A minibinder on the strands and helices of a dienelactone hydrolase family protein

The surface that the binder covers combines β-strands with neighboring helices and loops, and it mixes many nonpolar side chains with a few charged ones. It belongs to a dienelactone hydrolase family protein from Gammaproteobacteria, possibly to a single domain of that protein. All structures here are models, and their effects on binding are computed estimates that no experiment has tested.

Target sequence: MNRWRYGVAVILGLAAMPAWAAMKTQPVEWKHQGTIFSGVLVYDDGDQDKRPGLVMVPNWKGVNESAIEKAKQLAGDDYVVLVADVYGKGVRPKTDAEAGPVATKLRNDRPLLRARALEAVNVLKAQVGKAPLDASRIGAVGFCFGGTTVLELARAGAPLAGVVSLHGGLGSP

Starting binder, 79 residues: QLYLYFVNIEANGIPITLVYKSKKPVKKSKRRVVLGEDFEVSEEMKEAFEILKKVLPIEKLIDILLKLKLSDDEEEEEE

This is the structural model for those sequences.
Amino acid sequence: MNRWRYGVAVILGLAAMPAWAAMKTQPVEWKHQGTIFSGVLVYDDGDQDKRPGLVMVPNWKGVNESAIEKAKQLAGDDYVVLVADVYGKGVRPKTDAEAGPVATKLRNDRPLLRARALEAVNVLKAQVGKAPLDASRIGAVGFCFGGTTVLELARAGAPLAGVVSLHGGLGSP
Amino acid sequence: QLYLYFVNIEANGIPITLVYKSKKPVKKSKRRVVLGEDFEVSEEMKEAFEILKKVLPIEKLIDILLKLKLSDDEEEEEE
């Protein structure tokens, strides 16, 4: 028999739910050009080691529970993630029919879209000291409309280590 | 003198664009990389991964992003 006296192996089997359940989510509000934005900062609060940051721009439904869940998985214990709001506080389309016009309005105003995305980068950098963020390593990621947004952010010369776009404005015509 | 590079790849049918900065001037080369095929890994793709992985764990990040995107497609309407 031996030293496998239930304590170690059984407890490990039952306690196999480490850090992802302890993920910190914190609302962050900021004002830019007269508009109030409401994003969410997501990171593992159980580790104080500094880590890179990501501005995550969600799909065209904006900052919602689905976006926050993606951010938790993306963050893990490897990133501090800001789920960026580029629409404005309270603008949260719930259907594709509602989202289309909102996203199109911004897509048709590239200077505004870039300015709002840049401000989200500044907001993430300002979390140094509050979150375990290494502000010298900040990237951006985006899904669909959010992918288009982070490509615009890169074209604007944002101070980012890199950008990853999924389904965003691919093949910039 | 810093140039902005856009590298297009496709993984599991999902288009991905990587963006990075380099001092190297652009040379015309293959812009599309399909992983796991009879292909040359483009010099831009190798450069993108080498630069990005120094500041972001890019390979792990792409794997996570692909997993998240595939999960969405099963639950959400088309965009």

In the starting model, the binder's second strand pairs with the target through backbone hydrogen bonds, from Pro15, Thr17 and Val19 to the target's His167, Ser165 and Val163, respectively. Phe6, on the binder's first strand, rests on the target's Leu151 and Arg155. The binder's second helix lays Leu61, Ile64, Leu65 and Leu68 across a patch that includes the target's Leu74, Val141 and Phe143. Each candidate is made from the best design so far, the incumbent, and is compared with it.

The first candidate, P15Y, is predicted to destabilize the complex. The binder's Pro15, in the pairing strand, lies against the target's His167 and Leu170. Tyrosine keeps the backbone bond to His167 but trades those packing contacts for one with Pro173 and a hydrogen bond to the backbone of Ser172. The binder's Gly13 also bonds to the target's Gly169, while Phe6 leaves Leu151 and Arg155. The gains at the target's tail may not repay the packing lost elsewhere, and the starting design stays.

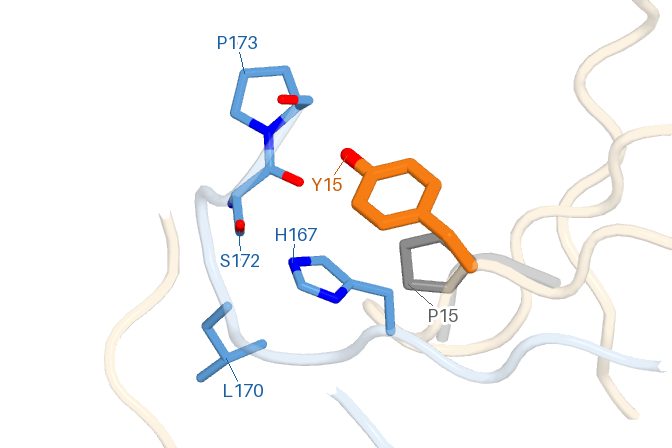
P15Y beside the target's His167, Leu170, Ser172 and Pro173, with the old side chain in gray, the new one in orange and target residues in blue. The close-ups each come from a single predicted structure, whose polar contacts are dashed; the text follows the consensus of the predictions, so the two can differ.

With K69M, the predicted effect is neutral. Lys69, on the binder's second helix, only grazes the target's Leu166, whereas methionine settles against Phe143, Cys144, Leu166 and His167. The binder's Ile14 also comes to rest on Leu166. A flexible nonpolar side chain seems well suited to these neighbors, yet the added contacts bring no evident advantage, and lysine is retained.

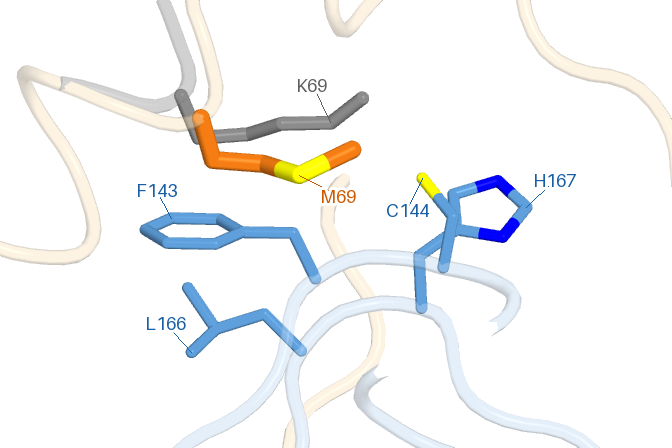
K69M with the target's Phe143, Cys144, Leu166 and His167.

For I16N, the predicted effect is negative. Ile16, in the pairing strand, lightly touches the target's Val164, Ser165 and Leu166; asparagine makes no lasting contact, and the binder shifts. Its Leu4 and Tyr5 find new contacts, but Phe6 loses its packing and Pro15 its backbone bond to the target's His167. Isoleucine favors β-structure more than asparagine does, so it may help hold the strand in place. The substitution is dropped.

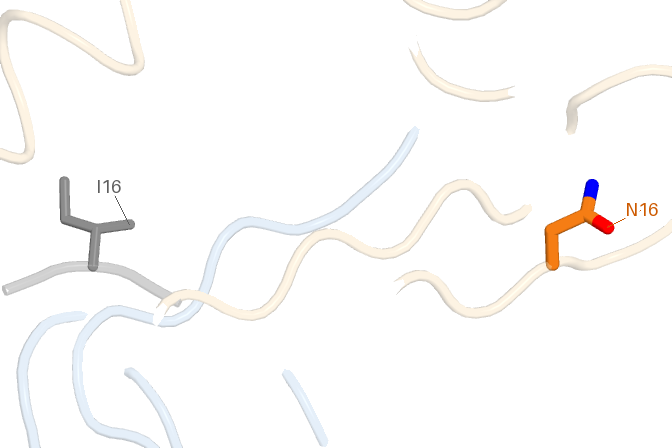
I16N, with the old binder overlaid on the new pose and no target residue near enough to be drawn.

E76D leaves the predicted stability about where it was. Glu76, in the binder's acidic tail, brushes the target's Asn59, and the shorter aspartate has no consistent partner. The charge is conserved and the lost contact is marginal, which probably accounts for the indifference. The incumbent stands.

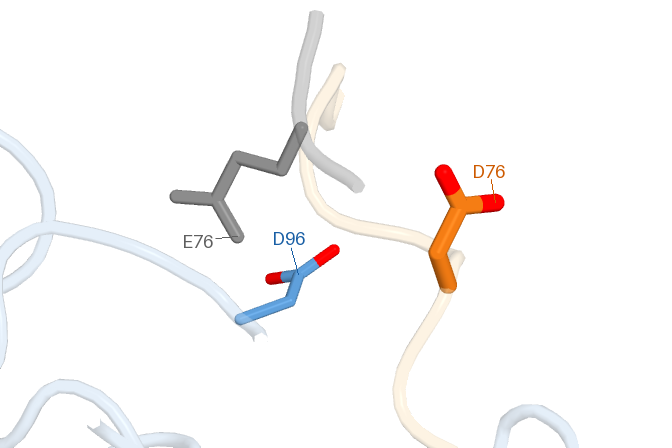
E76D near the target's Asp96, with the old binder overlaid on the new pose.

The substitution P57I is likewise predicted to make little difference. Pro57, in the loop before the binder's second helix, lies on the target's Tyr79. Isoleucine, which has the backbone NH that proline lacks, makes a backbone hydrogen bond to that residue instead. The pose shifts: the binder's Leu68 replaces Leu61 on the target's Leu74, Lys69 reaches Phe143, and Asp72 bonds to Asn59. These exchanges appear to balance, and proline remains.

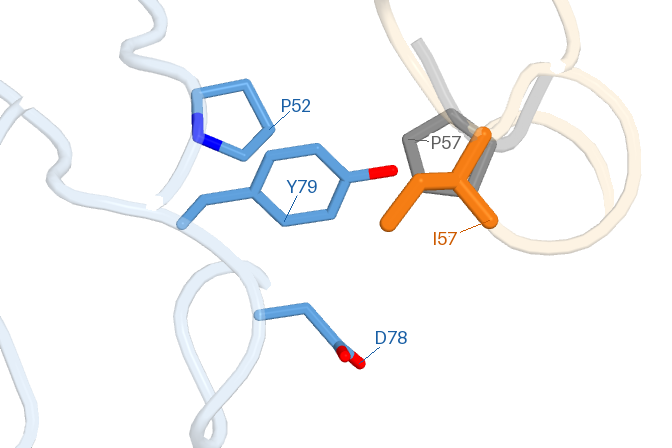
P57I with the target's Pro52, Asp78 and Tyr79.

The pair L4F/E78T is predicted to destabilize the complex severely, and no reliable binding arrangement emerges. In the incumbent, Leu4 on the binder's first strand just meets the target's Ala154 and Arg155, and Glu78 in the tail has no regular contact. A phenyl ring might crowd that target helix, but the two substitutions cannot be judged separately. Neither is kept.

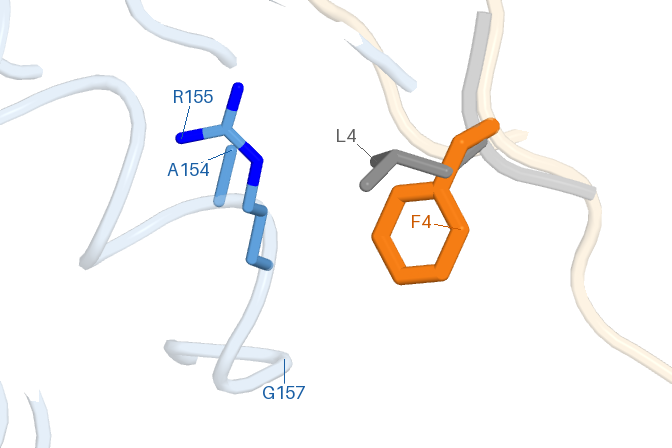
L4F with the target's Ala154, Arg155 and Gly157.

L66V is predicted to stabilize the complex. Leu66, on the binder's second helix, has no steady contact with the target, and valine only skims Leu166. The clearer changes are nearby, where the binder's Lys69 now lies against the target's Phe143 and Cys144, and Asp72 bonds to Asn59. The smaller side chain may let this end of the helix seat more closely, although similar contacts brought no gain with P57I. This candidate becomes the incumbent.

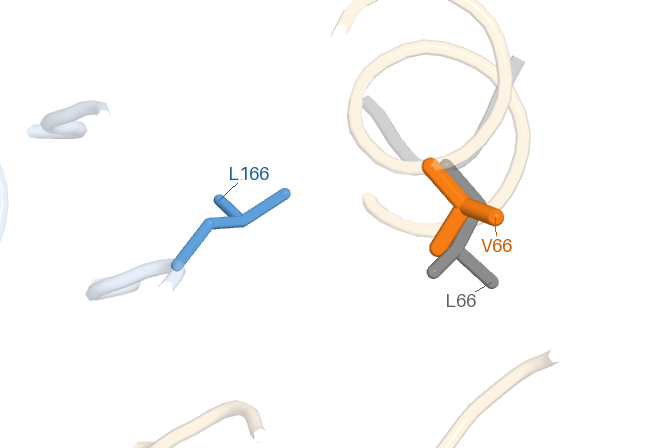
L66V beside the target's Leu166.

Combining F6W/L18Y has a strongly negative predicted effect, with no trustworthy pose for the binder. Phe6 had rested on the target's Leu151 and Arg155, and Leu18, in the pairing strand, on Val164. Both replacements add bulk and a polar group at sites already occupied by nonpolar packing. Either or both could be responsible, and the pair is discarded.

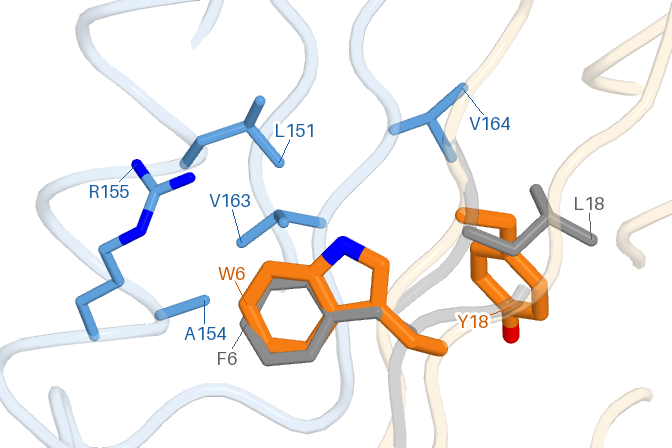
F6W/L18Y with the target's Leu151, Ala154, Arg155, Val163 and Val164.

For V55A, the predicted effect is positive. Val55, on the binder's first helix, touches the target's Arg137 and Ala161, while alanine keeps only Arg137. The contacts alone do not explain the gain, though alanine's greater preference for helices may contribute. V55A joins L66V in the incumbent.

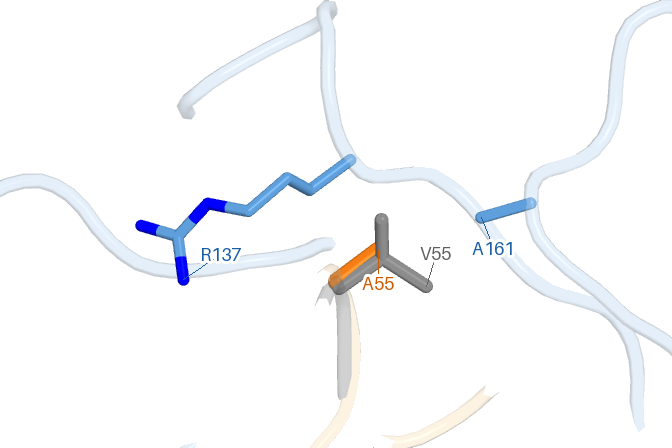
V55A with the target's Arg137 and Ala161.

I16Y is predicted to destabilize the complex greatly. Isoleucine sits lightly against the target's strand and adjoining loop, from Val164 to His167, but with tyrosine the binder cannot be placed with confidence. Since asparagine also fared poorly, this position plausibly needs a compact nonpolar side chain that favors a strand. Ile16 stays.

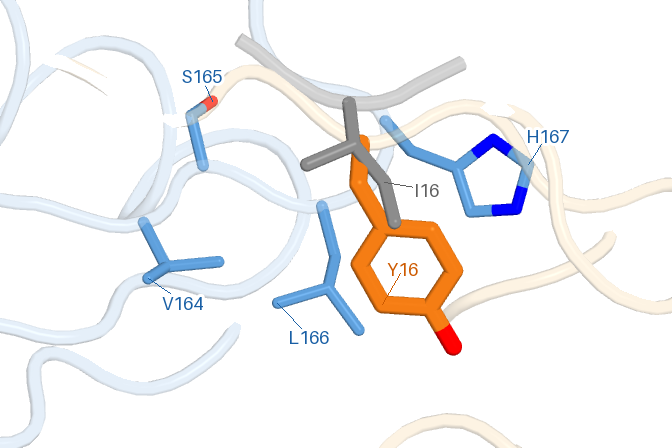
I16Y with the target's Val164, Ser165, Leu166 and His167.

With V19W, the predicted effect is strongly negative. Val19, in the pairing strand, fits against the target's Ala154 and Val163. Tryptophan preserves these contacts and the backbone bond, and extends to Leu160 and Gly162. The binder's tail also gains contacts with the target's Asn59 and Ser66. However, Phe6 loses the target's Arg155, Ala55 loses Arg137, and Leu61 loses Val141. The indole may act as a wedge that loosens packing around it, and it is not carried forward.

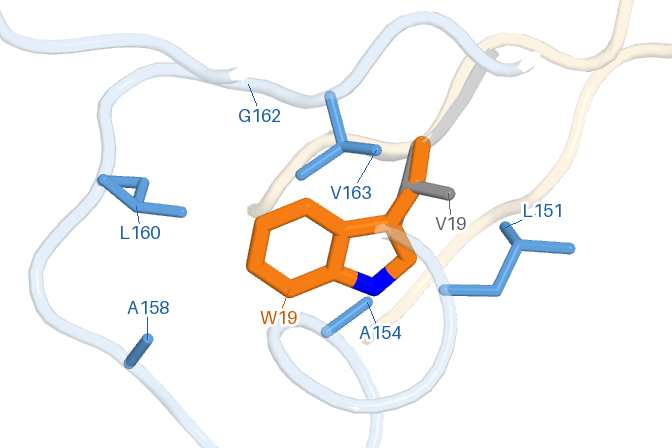
V19W among the target's Leu151, Ala154, Ala158, Leu160, Gly162 and Val163.

The candidate K60Y/E78Y is predicted to destabilize the complex markedly and yields no dependable pose. Lys60, on the binder's second helix, had formed a salt bridge with the target's Asp78, while the binder's own Glu78 lay against the target's Cys144. Tyrosine cannot replace the lysine's positive charge, which is one plausible cause, but the tail substitution may matter too. The incumbent is unchanged.

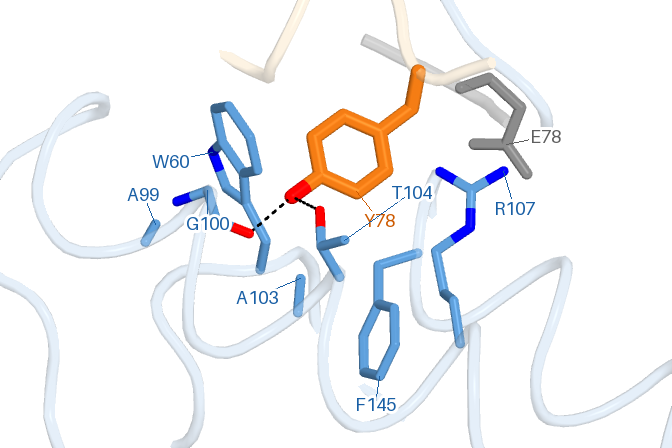
E78Y with the target's Trp60, Ala99, Gly100, Ala103, Thr104, Arg107 and Phe145.

E75D has no appreciable predicted effect. The binder's Glu75, in the tail, makes glancing contact with the target's Asp96, and aspartate loses it. Little is expected from a touch between two acidic residues, and glutamate is left in place.

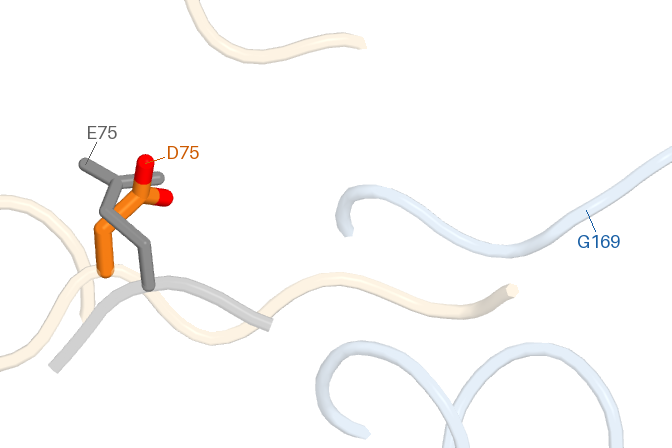
E75D near the target's Gly169.

Together, T17A/P57M are predicted to destabilize the complex. Alanine keeps the backbone bond to the target's Ser165 but gives up Thr17's packing on Leu151 and its hydrogen bond to His167. In the binder's loop, methionine adds contacts with the target's Pro52 and Asp78 and a backbone bond to Tyr79. The binder's Leu56 also bonds to Tyr79 and meets Gly139 and Ala161, while Ile14 leaves Leu166 and Ala55 leaves Arg137. The losses along the strand may outweigh the gains at the loop, though neither substitution is tested alone. Both are set aside.

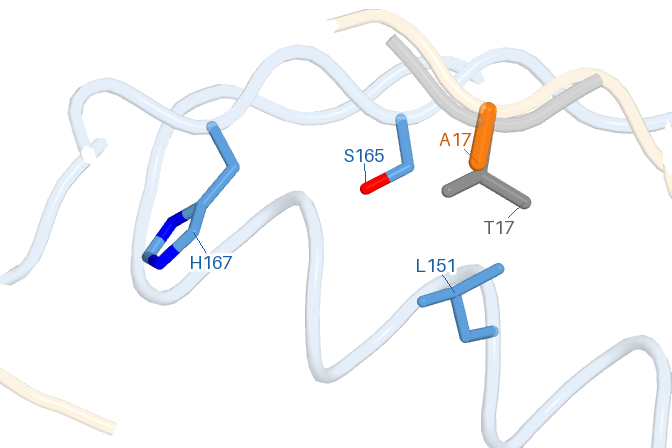
T17A with the target's Leu151, Ser165 and His167.

For I16L/I58Q, the predicted effect is sharply negative, and the binder's position becomes uncertain. Ile16 had lightly touched the target from Val164 to His167, and Ile58, on the binder's second helix, had grazed Val164. Leucine lacks isoleucine's β-branching, and glutamine brings an amide to a nonpolar neighborhood. The result fits the sensitivity of position 16 without isolating it, and both isoleucines remain.

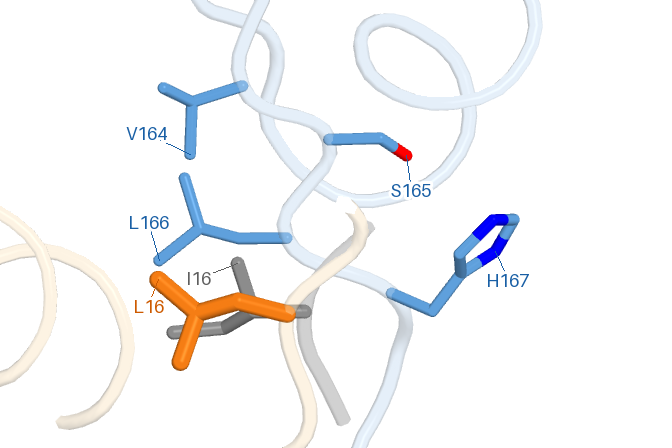
I16L with the target's Val164, Ser165, Leu166 and His167.

The pair V19A/P57G is predicted to stabilize the complex. Ala19 keeps the backbone bond to the target's Val163 but sheds valine's packing on Ala154 and Val163, and Gly57 scarcely touches Tyr79, where proline had rested. The binder's Leu56 now makes a backbone bond to Tyr79 and lies against the target's Gly139. Phe6 moves from Arg155 to Ala154, and Ala55 leaves Arg137. Less bulk and a more flexible loop may allow a closer fit, but the credit belongs to the pair. Both substitutions enter the incumbent.

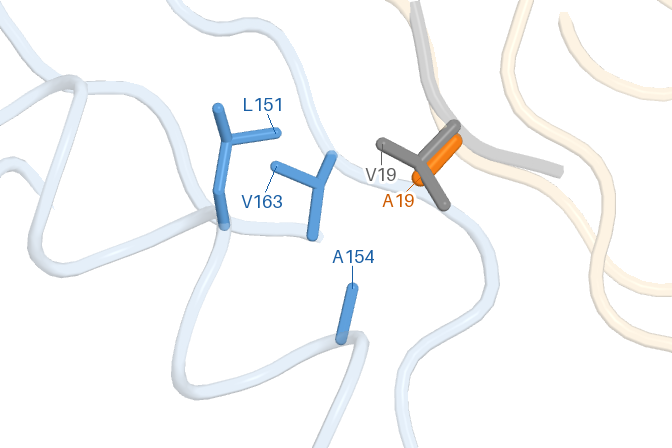
V19A with the target's Leu151, Ala154 and Val163.

I14P/D72Y is predicted to destabilize the complex substantially. Ile14, in the pairing strand, rests on the target's Leu166, whereas proline barely reaches Leu166 and His167. In the binder's tail, tyrosine lies against the target's Asn59, Lys70 and Phe143 but forfeits Asp72's salt bridge to Lys70. The binder's Lys69 gains Leu166, and Leu56 loses Gly162. A disturbed strand, a lost charge pair or both could underlie the result, and the incumbent holds.

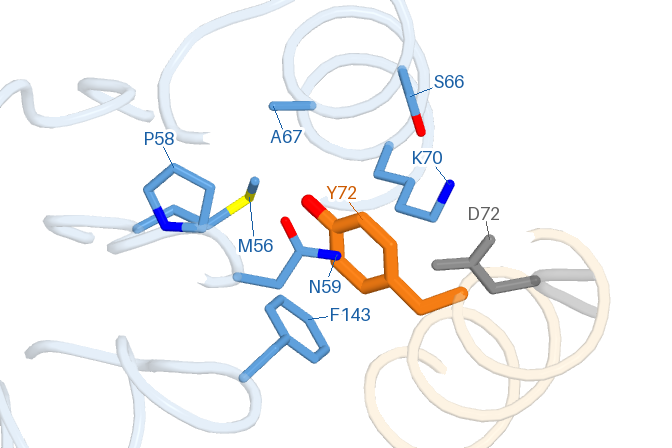
D72Y with the target's Met56, Pro58, Asn59, Ser66, Ala67, Lys70 and Phe143.

Tried on this newer incumbent, E75D again leaves the predicted stability essentially unchanged. Glutamate and aspartate both merely brush the target's Asp96, suggesting that the length of this side chain matters little. Glu75 is retained.

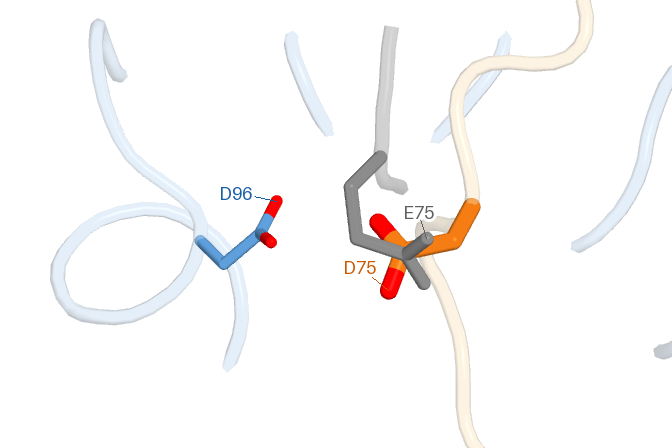
E75D beside the target's Asp96.

The best design overall carries V19A/V55A/P57G/L66V. Its interface is modeled with confidence, and its complex is predicted to be far more stable than that of the starting design.

Final binder: QLYLYFVNIEANGIPITLAYKSKKPVKKSKRRVVLGEDFEVSEEMKEAFEILKKALGIEKLIDILVKLKLSDDEEEEEE

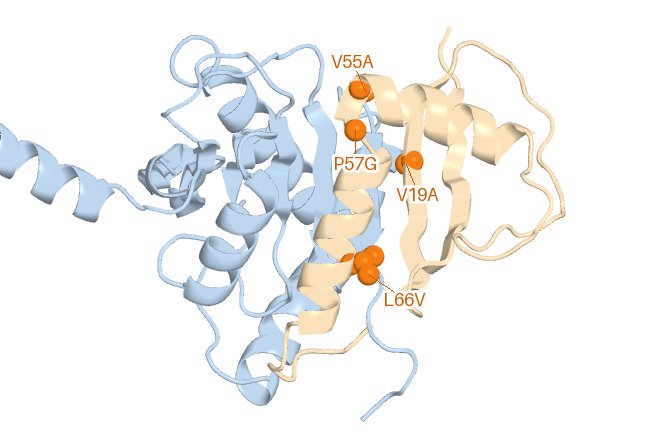
The whole final complex, with the target in pale blue, the binder in pale orange and the side chains that differ from the start as orange spheres.

Against this target, the predictions favor a strand that pairs with the target's Val163, Ser165 and His167. Along that binder strand, the preferred design has proline at 15, isoleucine at 16, nonpolar Ile14 and Leu18 against the target's Leu166 and Val164, and Thr17 to combine packing with a hydrogen bond. The binder's Phe6 covers the target's Leu151 and Ala154. Aliphatic side chains at binder positions 61, 64, 65 and 68 cover the patch around the target's Leu74, Val141 and Phe143, although these were never varied. At the rim, the binder's Lys60 and Asp72 complement the target's Asp78 and Lys70; each was replaced only within an unfavorable pair.

The predictions also favor smaller side chains at binder positions 55 and 66, and at 19 and 57 together, where the backbone of the neighboring Leu56 reaches the target's Tyr79. Shortening the acids at binder positions 75 and 76 matters little. The substitutions to avoid are large aromatics at 15, 16 or 19 and a polar residue at 16, since even those that add local contacts are predicted to weaken the complex as a whole.